The target is a DUF4279 domain-containing protein from Cupriavidus.

Target sequence: MRTFEASLRLYSQHVDLNALCRDANLLPCGVPMDPPHGNGFCVVPLDFRDMDLQDAVAAVCSDLAPHRQSLRQLRKRGGEIELSVIWYAAGAASGTVDAKRLKQLGELGIDLAISVYSSRLV

Starting minibinder: SYAEIVEALEARLESLDNELARKLQEYVENGGDEDIAEEIEEVMDQIRDASDLLFYYKRPKRDYDAAQ

Every structure and outcome here is a computed view of the interface, not a lab measurement.

The first mutant changes the binder's Y to E at position 56, which is predicted to impair binding severely. The tyrosine rests against target Y11 and F41, while the glutamate version has no reliable placement. A charged side chain is probably a poor substitute for a ring on this aromatic patch.

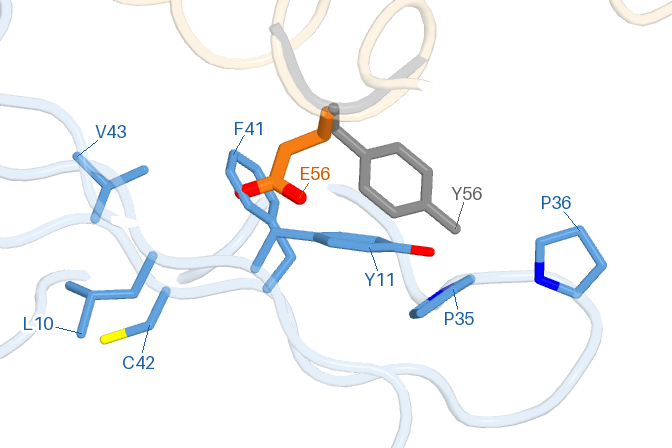
Y (gray) to E (orange) at position 56, overlaid on the earlier pose, with target residues including Y11 and F41 in blue. Here and below, any dashes link polar atoms that lie close in one sampled model; the text follows the consensus of the predictions, so the two can differ.

Computationally, the binder carrying I to W at position 47 binds far less favorably than the working design, still the starting sequence. The isoleucine touches target Y117, and with tryptophan the binding arrangement becomes uncertain. The double ring may be too bulky here.

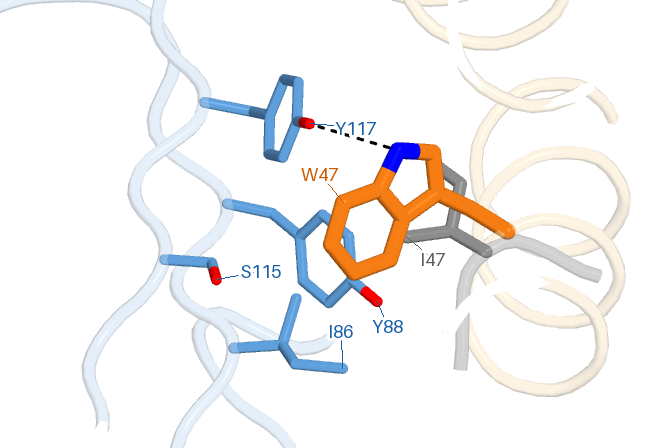
I to W at position 47, near target I86, Y88 and Y117.

The binder bearing F to H at position 55 is predicted to stick worse than the working design. Histidine keeps the contacts with target R9, Y11 and E82 and adds a hydrogen bond to E82, but loses target F41. That hydrophobic contact seems worth more than the new bond.

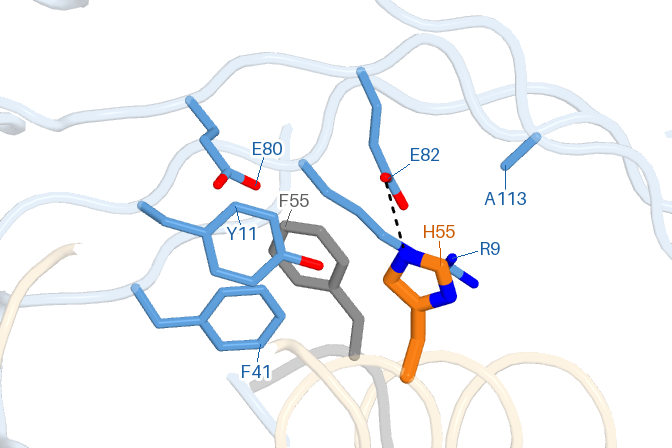
F to H at position 55, with target R9, Y11, F41 and E82.

Modelled binding after I to L at position 47 is worse than that of the working design. Leucine matches isoleucine in size, yet the arrangement against target Y117 is no longer dependable. Together with the tryptophan result, this suggests that shape matters as well as greasiness.

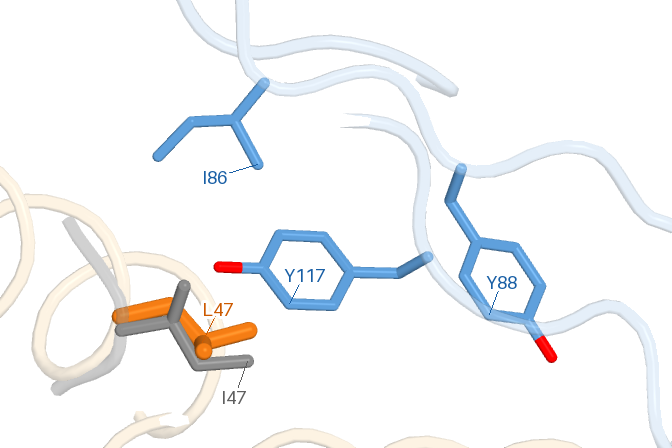
I to L at position 47, beside target I86, Y88 and Y117.

With Y to F at position 57, predicted affinity seems about the same. The tyrosine has no consistent partner, whereas phenylalanine reaches target M33. The added contact brings no clear benefit, and the tyrosine stays.

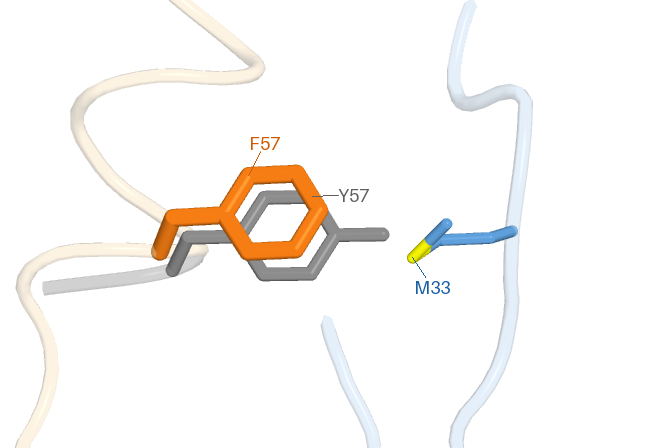
Y to F at position 57, with target M33.

Introducing R to N at position 59 has essentially no effect on predicted binding. Arginine lies against target Y11 and forms a salt bridge with target E80; asparagine loses Y11 and hydrogen-bonds to E80 instead. New contacts from binder Y56 and Y57 to target P36 may compensate. The change is not kept.

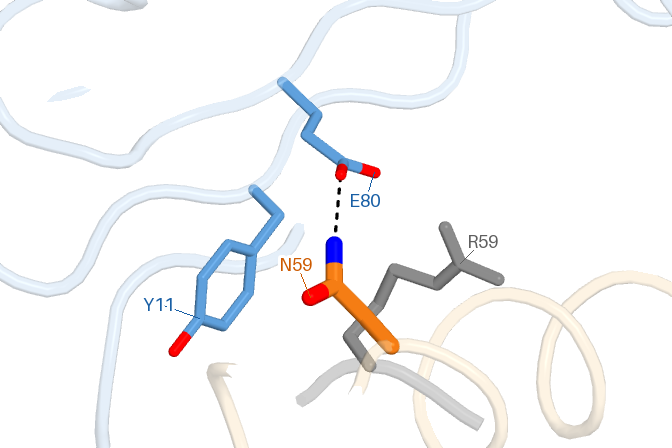
R to N at position 59, near target Y11 and E80.

The next mutant combines L to R at position 24 with M to K at position 44, and computationally it binds more favorably than the working design. Position 24 trades contact with target M1 for packing against target Y88 and hydrogen bonds to the backbone of Y88 and A89. Binder K44 retains methionine's contacts with target R2 and Y88 and adds a hydrogen bond to the R2 backbone. Long side chains with polar tips plausibly suit these exposed backbone groups, though neither change can be credited alone. Both enter the working design.

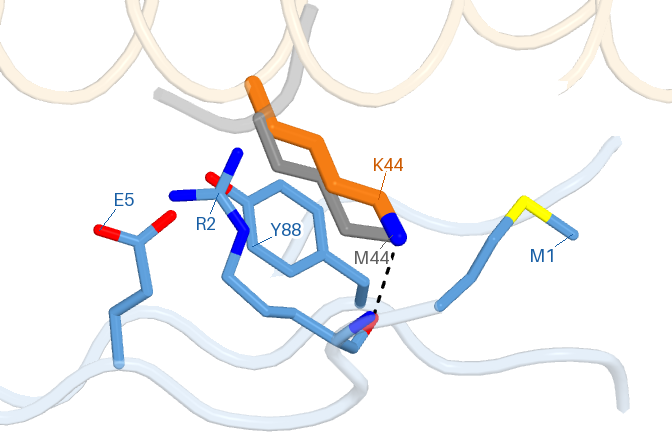
M to K at position 44, with target M1, R2, E5 and Y88.

A binder bearing K to M at position 44 and R to M at position 59 is expected to stick far worse than this new working design. Methionine can replace neither lysine's bond to the target R2 backbone nor arginine's salt bridge to target E80, and no convincing complex emerges. Earlier binders managed without each interaction, so the size of the drop is unexplained.

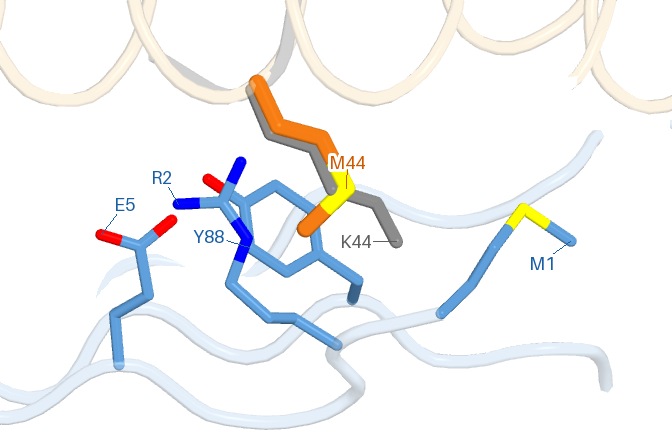
K to M at position 44, overlaid on the earlier pose, near target R2 and Y88.

Predicted binding after R to H at position 62 is on par with that of the working design. Both side chains only graze target Q13, so there is apparently little to lose in this arrangement. Arginine stays.

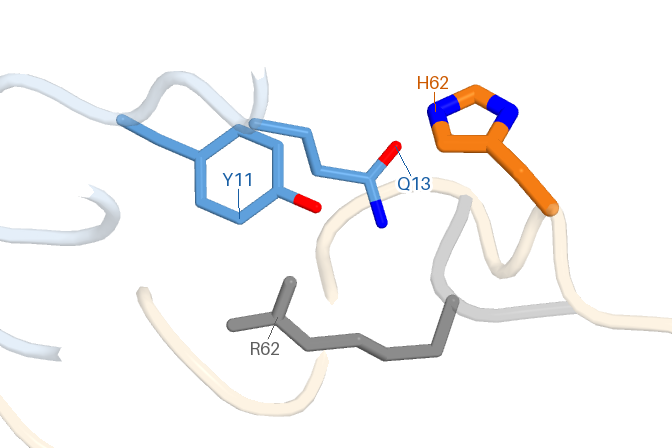
R to H at position 62, with the old binder overlaid on the new pose, near target Y11 and Q13.

The mutant with K to W at position 44 has a much lower computed affinity. Lysine fits against target R2 and Y88, while tryptophan leaves the binder without a trustworthy position. A rigid ring probably cannot reproduce that slim fit or the bond to the R2 backbone.

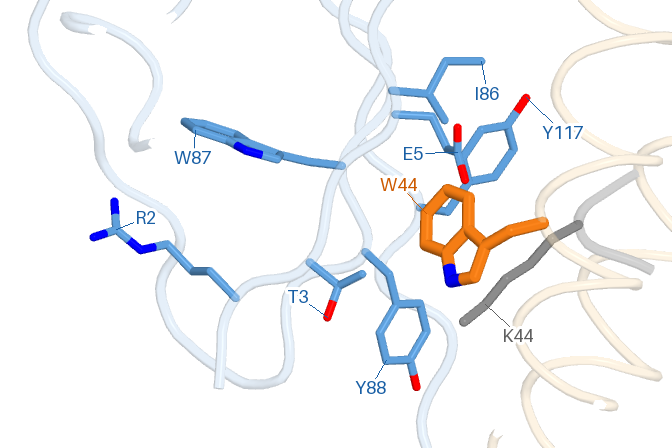
K to W at position 44, among target R2, E5, I86 and Y88.

Introduced together, D to V at position 17 and K to D at position 44 sharply impair predicted binding. The original residues touch target Y117 and the target R2 and Y88 pair, respectively; the mutant cannot be placed with confidence. Aspartate may be too short for lysine's role, but the valine could also contribute.

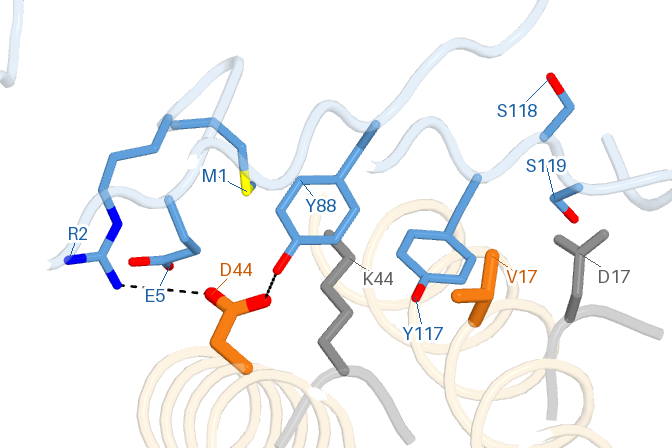
K to D at position 44 and D to V at position 17, with target R2, Y88 and Y117.

Computationally, the binder carrying R to Q at position 59 binds more favorably than the working design, and the change is kept. Glutamine gives up the salt bridge but still lies against target E80 and Y11, the latter a contact that the shorter asparagine loses. Reach may matter more than charge. Contacts also shift elsewhere, with binder F55 gaining target L10, so the cause may not be purely local.

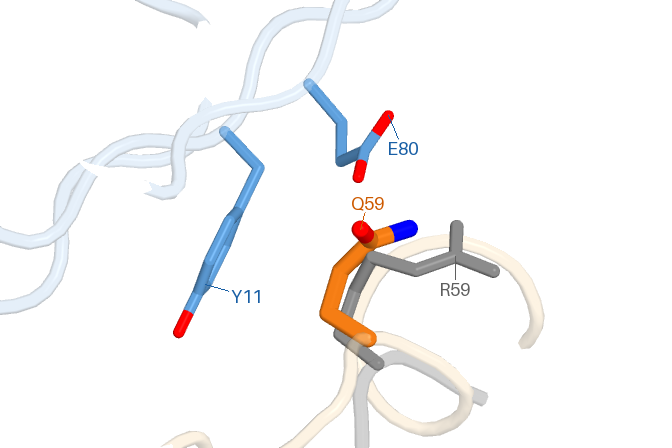
R to Q at position 59, beside target Y11 and E80.

The binder bearing L to A at position 20 is predicted to stick far worse. Leucine leans on target Y88, whereas alanine makes no lasting contact, and binder R24 also loses its packing against target S119. A methyl group is likely too small to fill this hydrophobic spot.

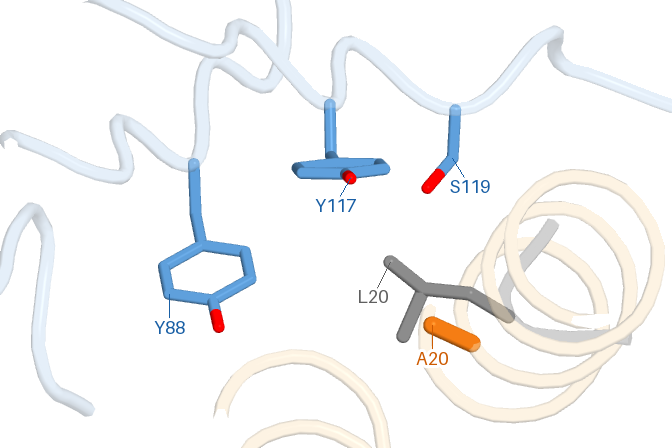
L to A at position 20, near target Y88, Y117 and S119.

Modelled binding after P to V at position 60 is better than that of the working design. Proline only brushes target Y11, while valine settles against it. Binder R62 also gains a salt bridge to target E80 and a hydrogen bond to the target G78 backbone. Proline disrupts helices, so removing it may let this end of the second helix sit better. Valine is carried forward.

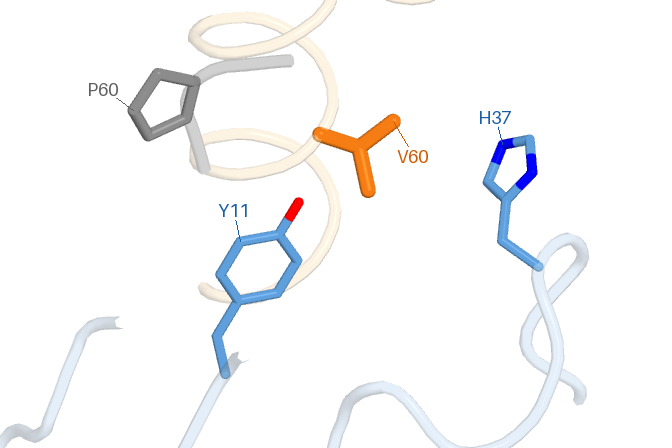
P to V at position 60, with the old binder overlaid on the new pose, near target Y11 and H37.

With K to Y at position 44 and R to Q at position 62, predicted affinity is much lower. Tyrosine keeps most of lysine's contacts but loses the backbone hydrogen bond to target Y88, and binder E41 loses contacts at target M1 and R2. Glutamine abandons target G78 and E80. Either set of losses could be responsible.

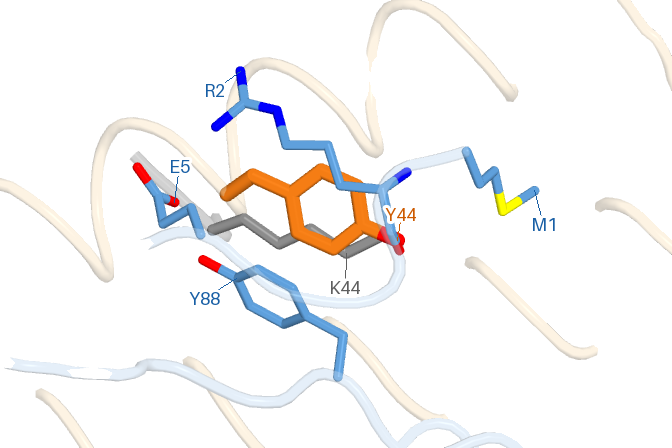
K to Y at position 44, with target M1, R2, E5 and Y88.

Introducing K to I at position 44 along with Y to W at position 57 impairs modelled binding. Isoleucine still touches target R2 and Y88 but hydrogen-bonds to neither. Position 57 has no stable contact before or after, making position 44 the likelier, though unproven, cause.

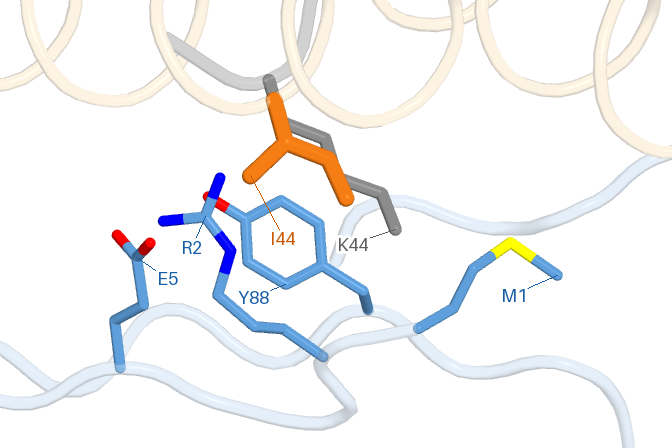
K to I at position 44, near target M1, R2, E5 and Y88.

Computationally, the binder carrying D to M at position 63 binds comparably to the working design. Methionine exchanges a hydrogen bond to target Y11 for broader packing across target Y11, Q13 and G78, while binder V60 slips off Y11. Gains and losses appear to cancel, and aspartate stays.

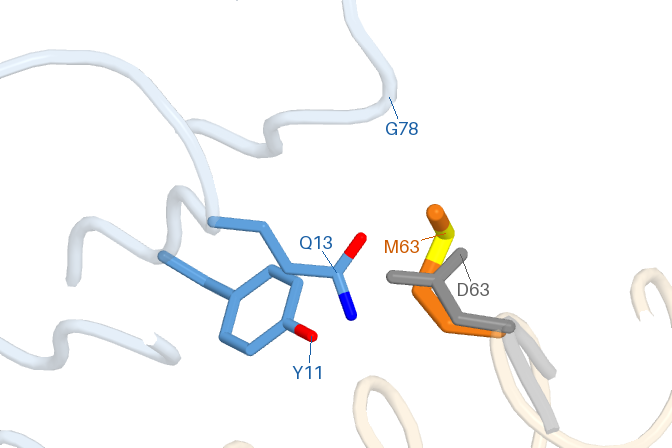
D to M at position 63, with target Y11, Q13 and G78.

The binder bearing I to F at position 47 is expected to stick far worse than the working design. Phenylalanine keeps target Y117 and adds target I86, but binder Y27 and A37 lose target M1, and binder R24 loses target S119. The larger ring may nudge the helices out of place.

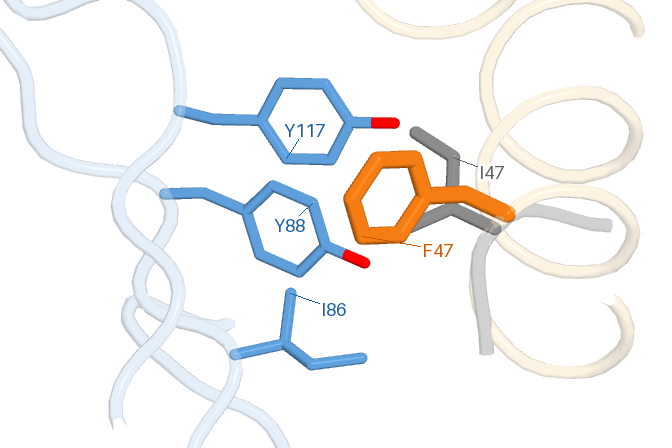
I to F at position 47, beside target I86, Y88 and Y117.

The best design overall carries L to R at position 24, M to K at position 44, R to Q at position 59 and P to V at position 60. It is predicted to bind far better than the start, with a confidently modelled interface.

Final sequence: SYAEIVEALEARLESLDNELARKRQEYVENGGDEDIAEEIEEVKDQIRDASDLLFYYKQVKRDYDAAQ

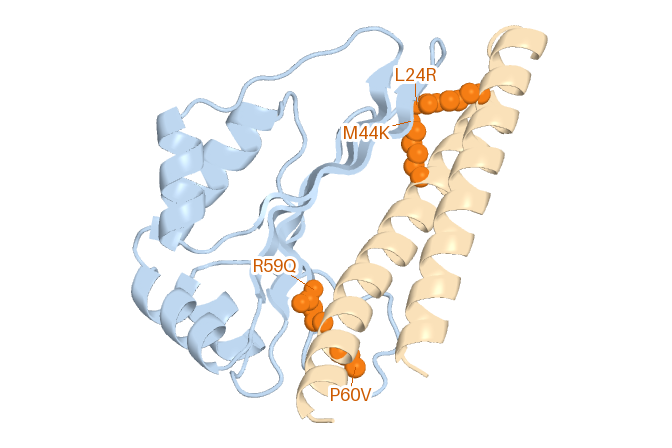
The final complex, with the target pale blue, the binder pale orange and side chains that differ from the start as orange spheres.

The predictions favor a binder that covers two aromatic patches on this target. At target Y88 and Y117, they favor leucine's bulk at binder position 20 and isoleucine's shape at 47. Nearby, the long, polar-tipped binder R24 and K44, favored as a pair, hydrogen-bond to the target backbone. At target Y11 and F41, the preference is for aromatic F55 and Y56 on the binder, with neutral Q59, valine over proline at 60, and R62 reaching target E80. Salt bridges from binder E41 and D45 to target R2, binder R48 to target E5 and binder D52 to target R9 complete the modelled interface, though no mutant tests them directly.

The predictions argue against shrinking position 20, reshaping or enlarging 47, placing a bulky ring at 44, or making 55 or 56 more polar. They also caution against chasing an extra contact that costs others elsewhere.